Designing a nanobody against a regulator of ribonuclease activity B domain-containing protein

The target was a regulator of ribonuclease activity B domain-containing protein from Pseudomonadota.

Target sequence: MITKEQLVDMFAQIRDNTDWDLDGPMVWGYFFTDVSPEKLRETAPLLEAKGYRVIDVFLADKEEVGDPDLWWLHVEKEEVHTPDSLDARNSELYAFAQERQLGAYDGMDVGPLVE

Starting nanobody, numbered sequentially along the chain: QVQLVESGGGVVQPGRSLRLSCAASGFTENIEFMGWYRQAPGKQRELVARIRESGDTTNYADSVKGRFTISRDNSKNTMYLQMNSLKPEDTAVYYCAARQRLYEGIYLEHWGQGTQVTVSS

Structure prediction before any mutation:
Amino acid sequence: MITKEQLVDMFAQIRDNTDWDLDGPMVWGYFFTDVSPEKLRETAPLLEAKGYRVIDVFLADKEEVGDPDLWWLHVEKEEVHTPDSLDARNSELYAFAQERQLGAYDGMDVGPLVE
Amino acid sequence: QVQLVESGGGVVQPGRSLRLSCAASGFTENIEFMGWYRQAPGKQRELVARIRESGDTTNYADSVKGRFTISRDNSKNTMYLQMNSLKPEDTAVYYCAARQRLYEGIYLEHWGQGTQVTVSS
Repeated sequence: MITKEQLVDMFAQIRDNTDWDLDGPMVWGYFFTDVSPEKLRETAPLLEAKGYRVIDVFLADKEEVGDPDLWWLHVEKEEVHTPDSLDARNSELYAFAQERQLGAYDGMDVGPLVE
Repeated sequence: QVQLVESGGGVVQPGRSLRLSCAASGFTENIEFMGWYRQAPGKQRELVARIRESGDTTNYADSVKGRFTISRDNSKNTMYLQMNSLKPEDTAVYYCAARQRLYEGIYLEHWGQGTQVTVSS
């Protein structure tokens, strides 16, 4: 589970190691996993209705031969975050995954706006 | 800071080939994936190809399978996209991207500035 302390450190590392305008809008990506790609594809419109842009549903690479298939749902939102607001967003997405009975809300990424 | 610099774009006729390069520099530790994305005018950015740092796993968009090949040369910290049998619908700005892990479940997505590929007669 992503902690607020990790988010504070993430923001600090971005400020130290990039020239990104982190205090402004960024592309925030959010990732859900499940063994069923159909379940993820059914979930995607619910996230679109909440303002997320659906990027892809894709099969994860396996770490070892014989691991079961695991699928990812990738969504994005262009928004401004602080560690506090991102912590609240993560709490919302953990609850959403549990409510939808998805395998997990399994992480996030951030990058600059693409022009 | 991780920096990604693309090169190799240009204008070519249908059926011809181009090879894109992406050189990575800076703090490149824990980069799990590198990949190519493209964005045509008026369309969303789409994944074209992705490669794990080890080089042993690749993924391709259906529209480019059999025509494009992603590879990397770790000695030069450079990723390549060999684009064969180019079609007008391949026209786009091509972006190099790298996914760097800070923590399990927390990633940074680094992008290059893009290189234009235009396929037209």

Every structure and outcome here reflects a computed prediction of the interface rather than a laboratory measurement.

1. The first variant changed the binder's CDR3 tyrosine 103 to lysine. The tyrosine lay against Gln6 and Asp9 on a target helix and hydrogen-bonded to the aspartate. Predicted affinity was about the same, so the starting design remained the baseline. Lysine only grazed target Gln6, but a new contact between binder Ile106 and target Met108 may have compensated.

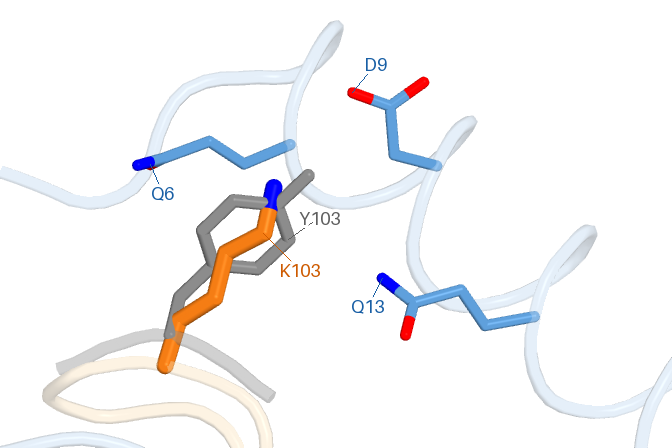
Tyrosine 103 (gray) to lysine (orange), with target Gln6, Asp9 and Gln13 in blue. Each close-up shows one of several predicted models, with close polar atoms joined by dashes; the description keeps to bonds found in a majority of the models.

2. Two CDR3 mutations came together, leucine 108 to valine and histidine 110 to tyrosine. Both old residues touched target Trp20, and the leucine also met Ile14. Predicted affinity increased, and this variant became the baseline. Both new residues kept those contacts, while valine added target Val110 and tyrosine added target Thr18. Binder Arg50 and Arg99 also gained salt bridges to target Asp61 and Asp109, respectively. A closer hydrophobic fit may have helped, though neither mutation was tested alone.

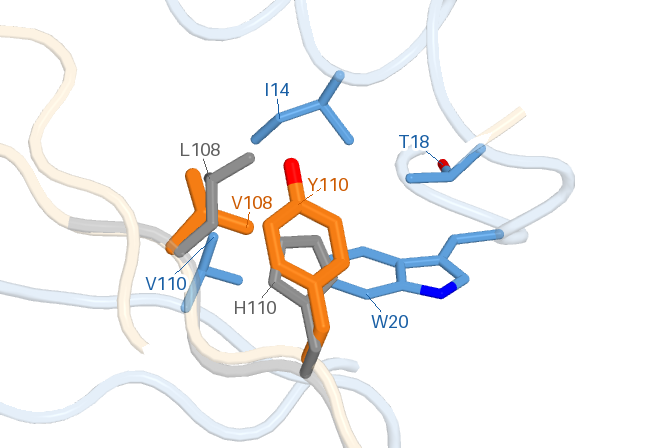
Leucine 108 to valine and histidine 110 to tyrosine, with target Ile14, Thr18, Trp20 and Val110.

3. In CDR2, serine 54 to arginine replaced a residue with no stable target contact. Predicted binding was essentially unchanged, and the baseline stood. The arginine found no lasting partner either, which probably explains the result, although binder Arg52 gained a salt bridge to target Glu63.

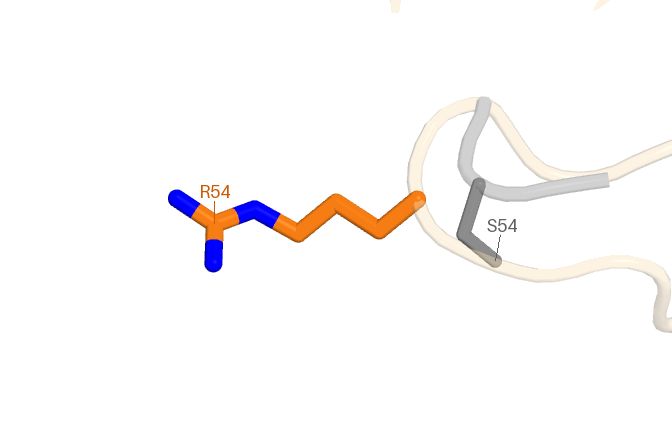
Serine 54 to arginine, with no target residue near enough to show.

4. This variant combined tyrosine 103 to phenylalanine with glycine 105 to valine in CDR3. The tyrosine touched target Gln6 and Asp9, and the glycine shared a backbone hydrogen bond with target Met108. The predicted effect was negative, and both were dropped. Phenylalanine reached target Met10 but had no hydroxyl to bond with Asp9. Valine kept the backbone bond while pressing against target Ile2, Asp106 and Gly107. Either the missing hydroxyl or crowding beside the target strand could have been responsible.

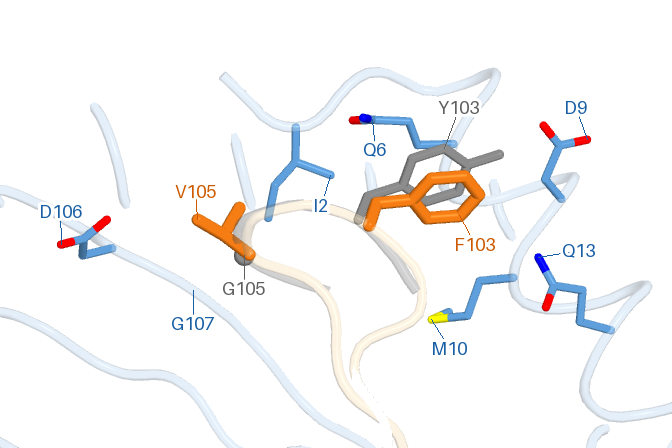
Tyrosine 103 to phenylalanine and glycine 105 to valine, with target residues including Ile2, Asp9, Met10 and Asp106.

5. Phenylalanine 33 to proline in CDR1 accompanied arginine 50 to aspartate in CDR2. The phenylalanine brushed target Asp61, with which the arginine formed a salt bridge. Predicted affinity held level, and neither was kept. Both positions lost contact, but binder Arg52 settled against target Asp61, perhaps offsetting the lost charge pair.

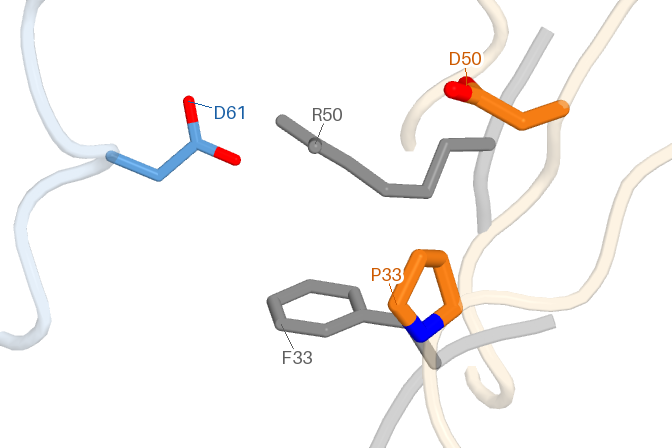
Phenylalanine 33 to proline and arginine 50 to aspartate, with target Asp61.

6. Tyrosine 110 to threonine removed a CDR3 ring that rested on target Thr18 and Trp20. The variant was a comparable predicted binder and was not adopted. The nanobody shifted, and threonine only skimmed target Trp20, suggesting that a large ring was dispensable here.

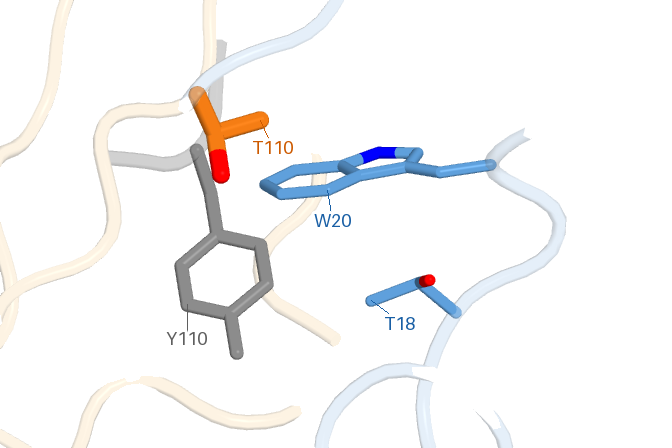
Tyrosine 110 to threonine, with target Thr18 and Trp20.

7. Asparagine 59 to glycine in CDR2 was paired with glycine 105 to isoleucine in CDR3. The asparagine lightly touched target Asp61, and binder Gly105 bonded to the backbone of target Met108. Predicted binding was weaker, so the baseline stayed. Position 59 lost contact, while isoleucine met target Ile2, Asp106 and Gly107. As in variant 4, binder Ile106 lost its contact with target Met108, hinting that a branched side chain at 105 disturbed its neighbor.

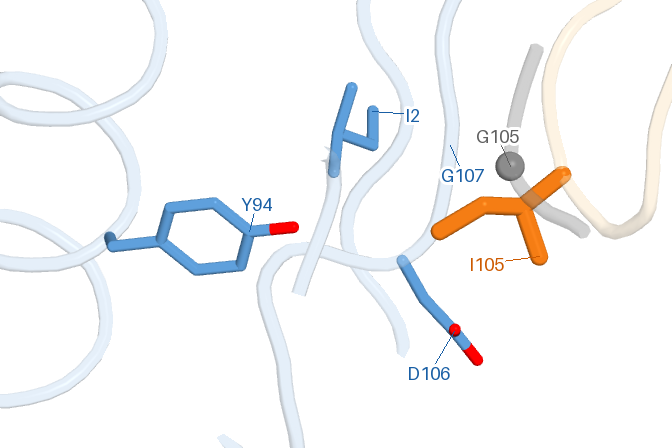
Glycine 105 to isoleucine, with target Ile2, Tyr94, Asp106 and Gly107.

8. Serine 54 to arginine returned alongside glycine 55 to aspartate. Neither original CDR2 residue had a lasting target contact. Predicted affinity was higher, and the pair entered the baseline. Arginine now formed a salt bridge with Glu63 in an acidic target loop, while aspartate had no stable partner. Since the arginine alone had made no difference, the aspartate may have helped by shaping CDR2 to position it.

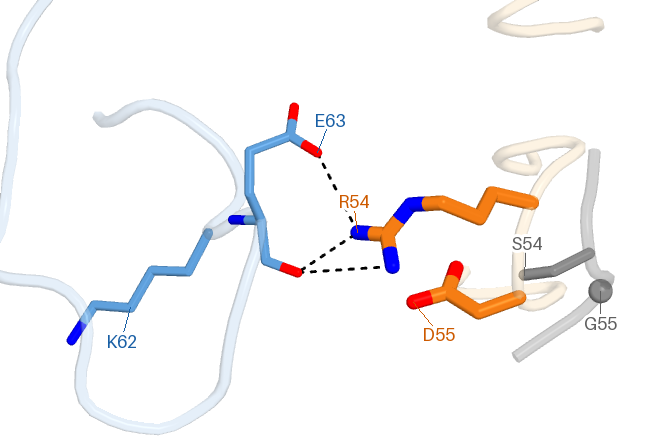
Serine 54 to arginine and glycine 55 to aspartate, with target Lys62 and Glu63.

9. Next came asparagine 59 to serine and valine 108 to leucine. The asparagine grazed target Asp61, and the valine sat among target Ile14, Trp20 and Val110. This was a poorer predicted binder and was set aside. Serine kept the light contact, but leucine lost target Val110, and the binder's N-terminus lost contacts with target Asn17 and Thr18. Together with variants 2 and 6, this suggested that compact valine fitted the hydrophobic patch better.

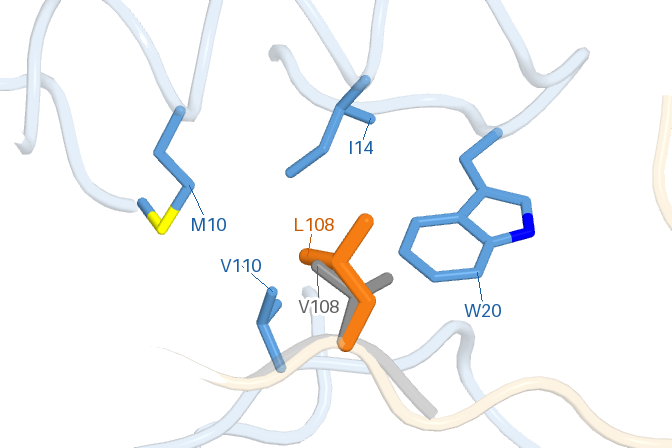
Valine 108 to leucine, with target Met10, Ile14, Trp20 and Val110.

10. Tyrosine 107 to glycine removed a CDR3 side chain that lay against target Asp109, at a position whose backbone bonded to target Met108 and Val110. Predicted binding was stronger, and glycine was carried forward. The backbone bonds survived and the nanobody shifted, bringing framework Tyr37 onto target Ile55 and framework Arg45 into a salt bridge with target Glu76. Removing the ring probably let the binder settle more favorably against the target's strands, despite losing some contacts elsewhere.

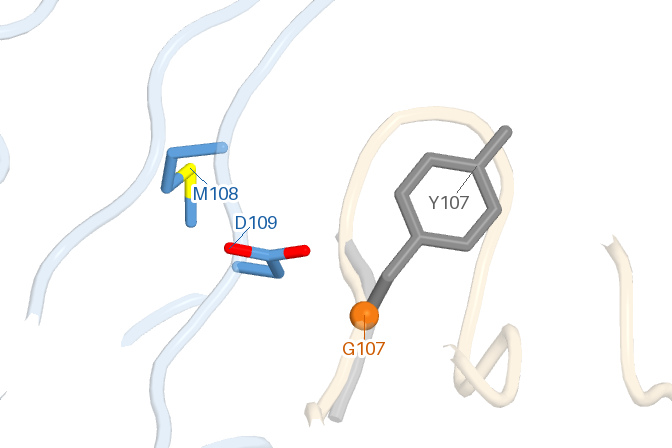
Tyrosine 107 to glycine, with target Met108 and Asp109.

11. Asparagine 59 to isoleucine was tested with glutamate 104 to arginine in CDR3. The asparagine now rested on target Phe58, and the glutamate sat near the like-charged target Asp106. Predicted affinity decreased, and neither was retained. Isoleucine made no stable contact, and arginine only brushed target Ile2. Losing the contact with target Phe58 may have outweighed any relief of repulsion.

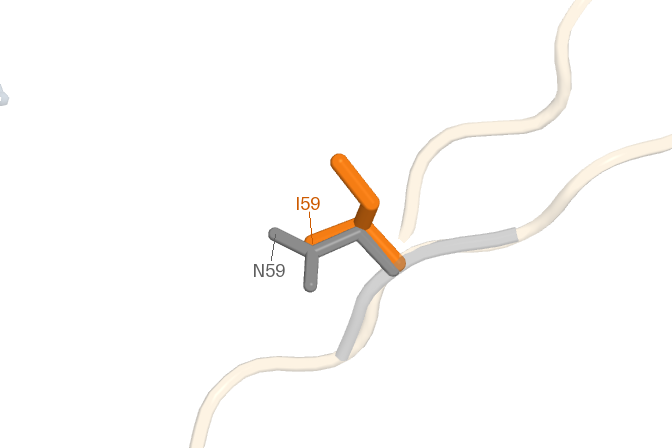
Asparagine 59 to isoleucine, with the old binder overlaid on the new pose and no target residue near enough to show.

12. Arginine 52 to aspartate in CDR2 came with isoleucine 106 to tyrosine in CDR3. The arginine touched target Phe58, and the isoleucine nestled among target Ile2, Gln6, Met10 and Met108. The predicted effect was neutral, leaving the baseline in place. Aspartate hydrogen-bonded to the backbone of target Asp61, and tyrosine kept the isoleucine's partners except Ile2. Gains around CDR2 may have balanced losses around CDR3.

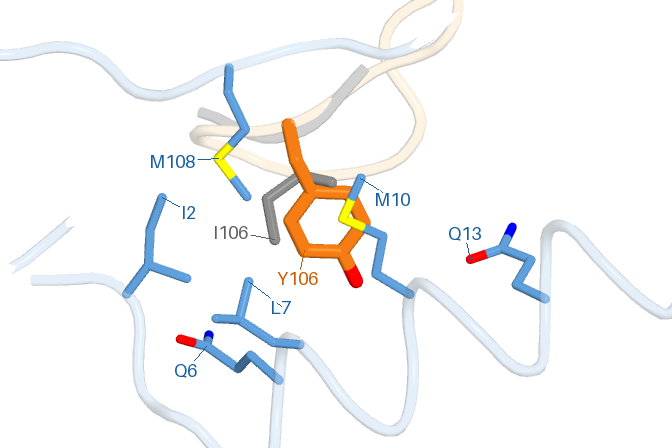
Isoleucine 106 to tyrosine, with target residues including Ile2, Gln6, Met10 and Met108.

13. This variant joined glutamate 53 to isoleucine in CDR2 with glycine 107 to alanine. The glutamate had no regular partner, while the glycine bonded to the backbone of target Met108 and Val110. Predicted affinity was similar, and the baseline was kept. Isoleucine found no partner either, and alanine preserved the bonds, so position 107 apparently had room for a methyl group.

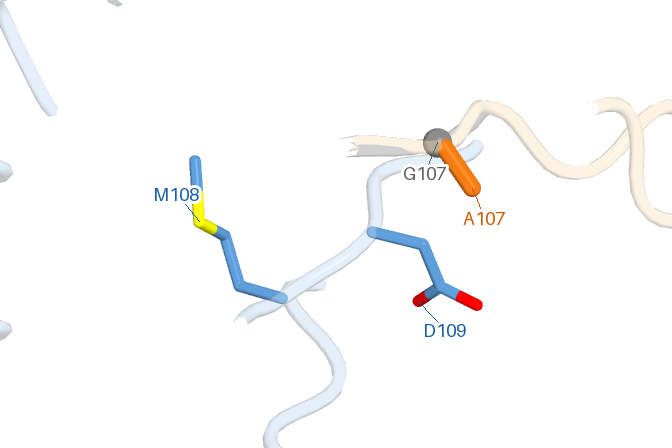
Glycine 107 to alanine, with target Met108 and Asp109.

14. The mutations were arginine 50 to tyrosine in CDR2 and arginine 99 to lysine in CDR3. Binder Arg50 had a salt bridge to target Asp56 and contacts with Phe58 and His74. Binder Arg99 lay on target Phe31, paired with Asp109 and bonded to the Met108 backbone. Predicted affinity was lower, and both arginines stayed. In a shifted pose, tyrosine bonded to target Asp61 instead, and lysine retained only Asp109. Lysine likely could not replace arginine's flat, hydrogen-bonding guanidinium group, though either mutation could have contributed.

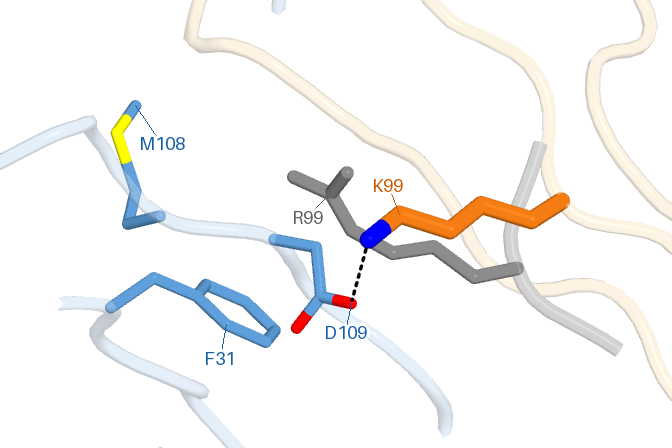
Arginine 99 to lysine, with target Phe31, Met108 and Asp109.

15. Tyrosine 110 to arginine exchanged a ring lying on target Trp20 for a long, charged side chain. Predicted binding hardly changed, and tyrosine remained. Arginine also lay against target Trp20, again suggesting a tolerant position.

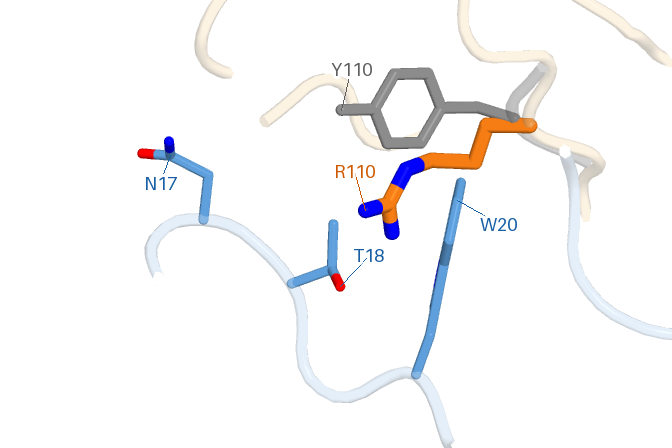
Tyrosine 110 to arginine, with target Asn17, Thr18 and Trp20.

16. Arginine 99 to lysine was next combined with isoleucine 106 to alanine. The arginine engaged target Phe31, Met108 and Asp109, and the isoleucine contacted target Ile2, Gln6, Met10 and Met108. Predicted binding was far weaker, and the variant was discarded. Lysine touched target Asp109 without a salt bridge, while alanine reached only Met108. Poorly filled hydrophobic space probably compounded the loss of arginine's interactions.

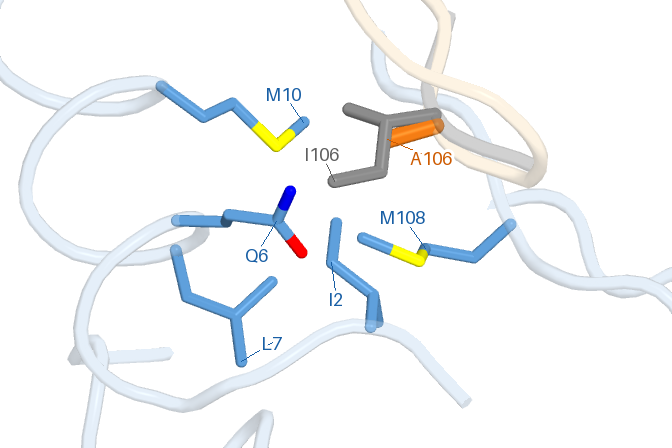
Isoleucine 106 to alanine, with target Ile2, Gln6, Leu7, Met10 and Met108.

17. Arginine 99 to tyrosine changed only the residue linking target Phe31, Met108 and Asp109. Predicted affinity decreased, so the baseline held. The binder shifted, and tyrosine touched only Asp109 of those partners. This single mutation supported the inference that the site favored arginine's combination of positive charge, reach and hydrogen bonding.

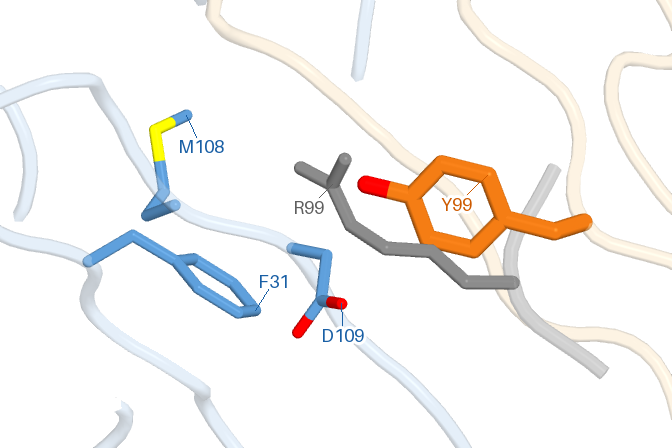
Arginine 99 to tyrosine, with target Phe31, Met108 and Asp109.

18. Asparagine 59 to lysine accompanied tyrosine 103 to asparagine. Binder Asn59 rested on target Phe58, and the tyrosine hydrogen-bonded to target Asp9 and Gln13. The result was a poorer predicted binder, which was not kept. Lysine merely grazed target Phe58, and the new asparagine scarcely reached target Gln6. Looser contact at either site could explain the decline.

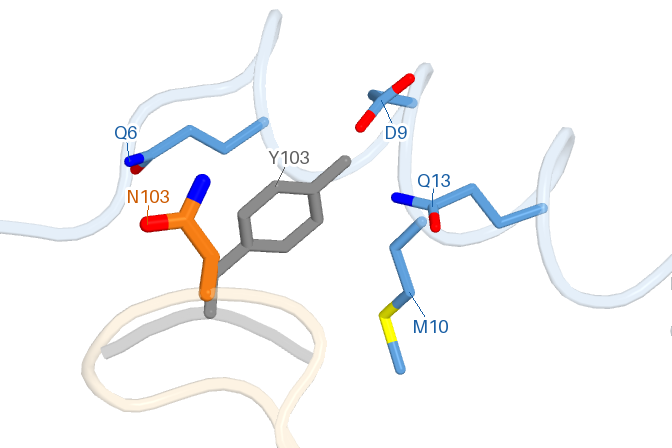
Tyrosine 103 to asparagine, with target Gln6, Asp9, Met10 and Gln13.

19. Arginine 52 to phenylalanine replaced a CDR2 residue that leaned on target Phe58. The predicted effect was positive, and the variant became the baseline. The ring contacted target Phe58, Ala60 and Asp61, while binder Asp55 and Asn59 gained hydrogen bonds to the backbones of target Lys62 and Leu59, respectively. A rigid aromatic group plausibly seated CDR2 more closely where the target strand ran into its loop.

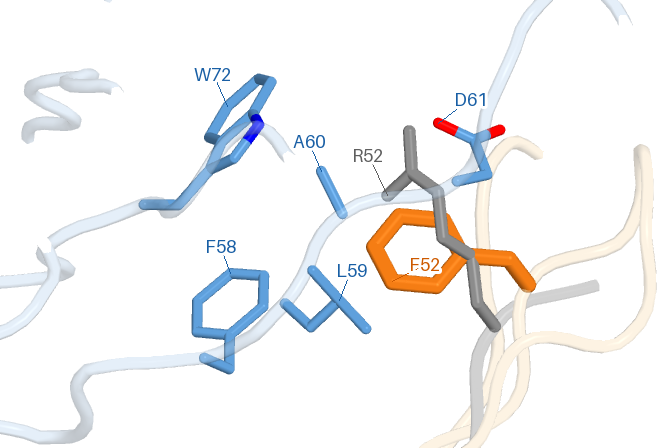
Arginine 52 to phenylalanine, with target Phe58, Leu59, Ala60, Asp61 and Trp72.

Variant 19 was the best design overall, with far higher predicted affinity than the start and a confidently modelled interface. It differed from the start by carrying Phe52, Arg54, Asp55, Gly107, Val108 and Tyr110.

Final sequence: QVQLVESGGGVVQPGRSLRLSCAASGFTENIEFMGWYRQAPGKQRELVARIFERDDTTNYADSVKGRFTISRDNSKNTMYLQMNSLKPEDTAVYYCAARQRLYEGIGVEYWGQGTQVTVSS

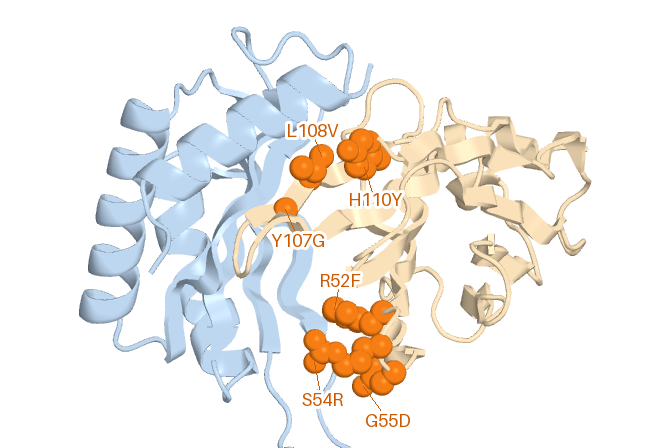
The final complex, with the target pale blue, the binder pale orange and side chains that differ from the start as orange spheres.

The predictions favored a CDR3 that paired its backbone, at positions 105, 107 and 109, with the target strand bearing Met108 and Val110. Glycine suited binder position 105, and glycine or alanine suited 107. Alongside them, binder position 106 appeared to need a large hydrophobic side chain against target Met10 and Met108, and position 108 seemed best served by valine against target Ile14 and Trp20. Arginine was preferred at binder position 99, facing target Phe31 and Asp109, whereas position 110 accepted varied side chains.

In CDR2, the predictions favored Phe52 against target Phe58, and Arg54 together with Asp55 beside the target's acidic loop. They argued against replacing binder Arg99 or keeping tyrosine at 107. With less certainty, because the mutations came in pairs, they also discouraged branched residues at binder position 105, alanine at 106, and replacing binder Arg50, Asn59 or Tyr103 in the final pose.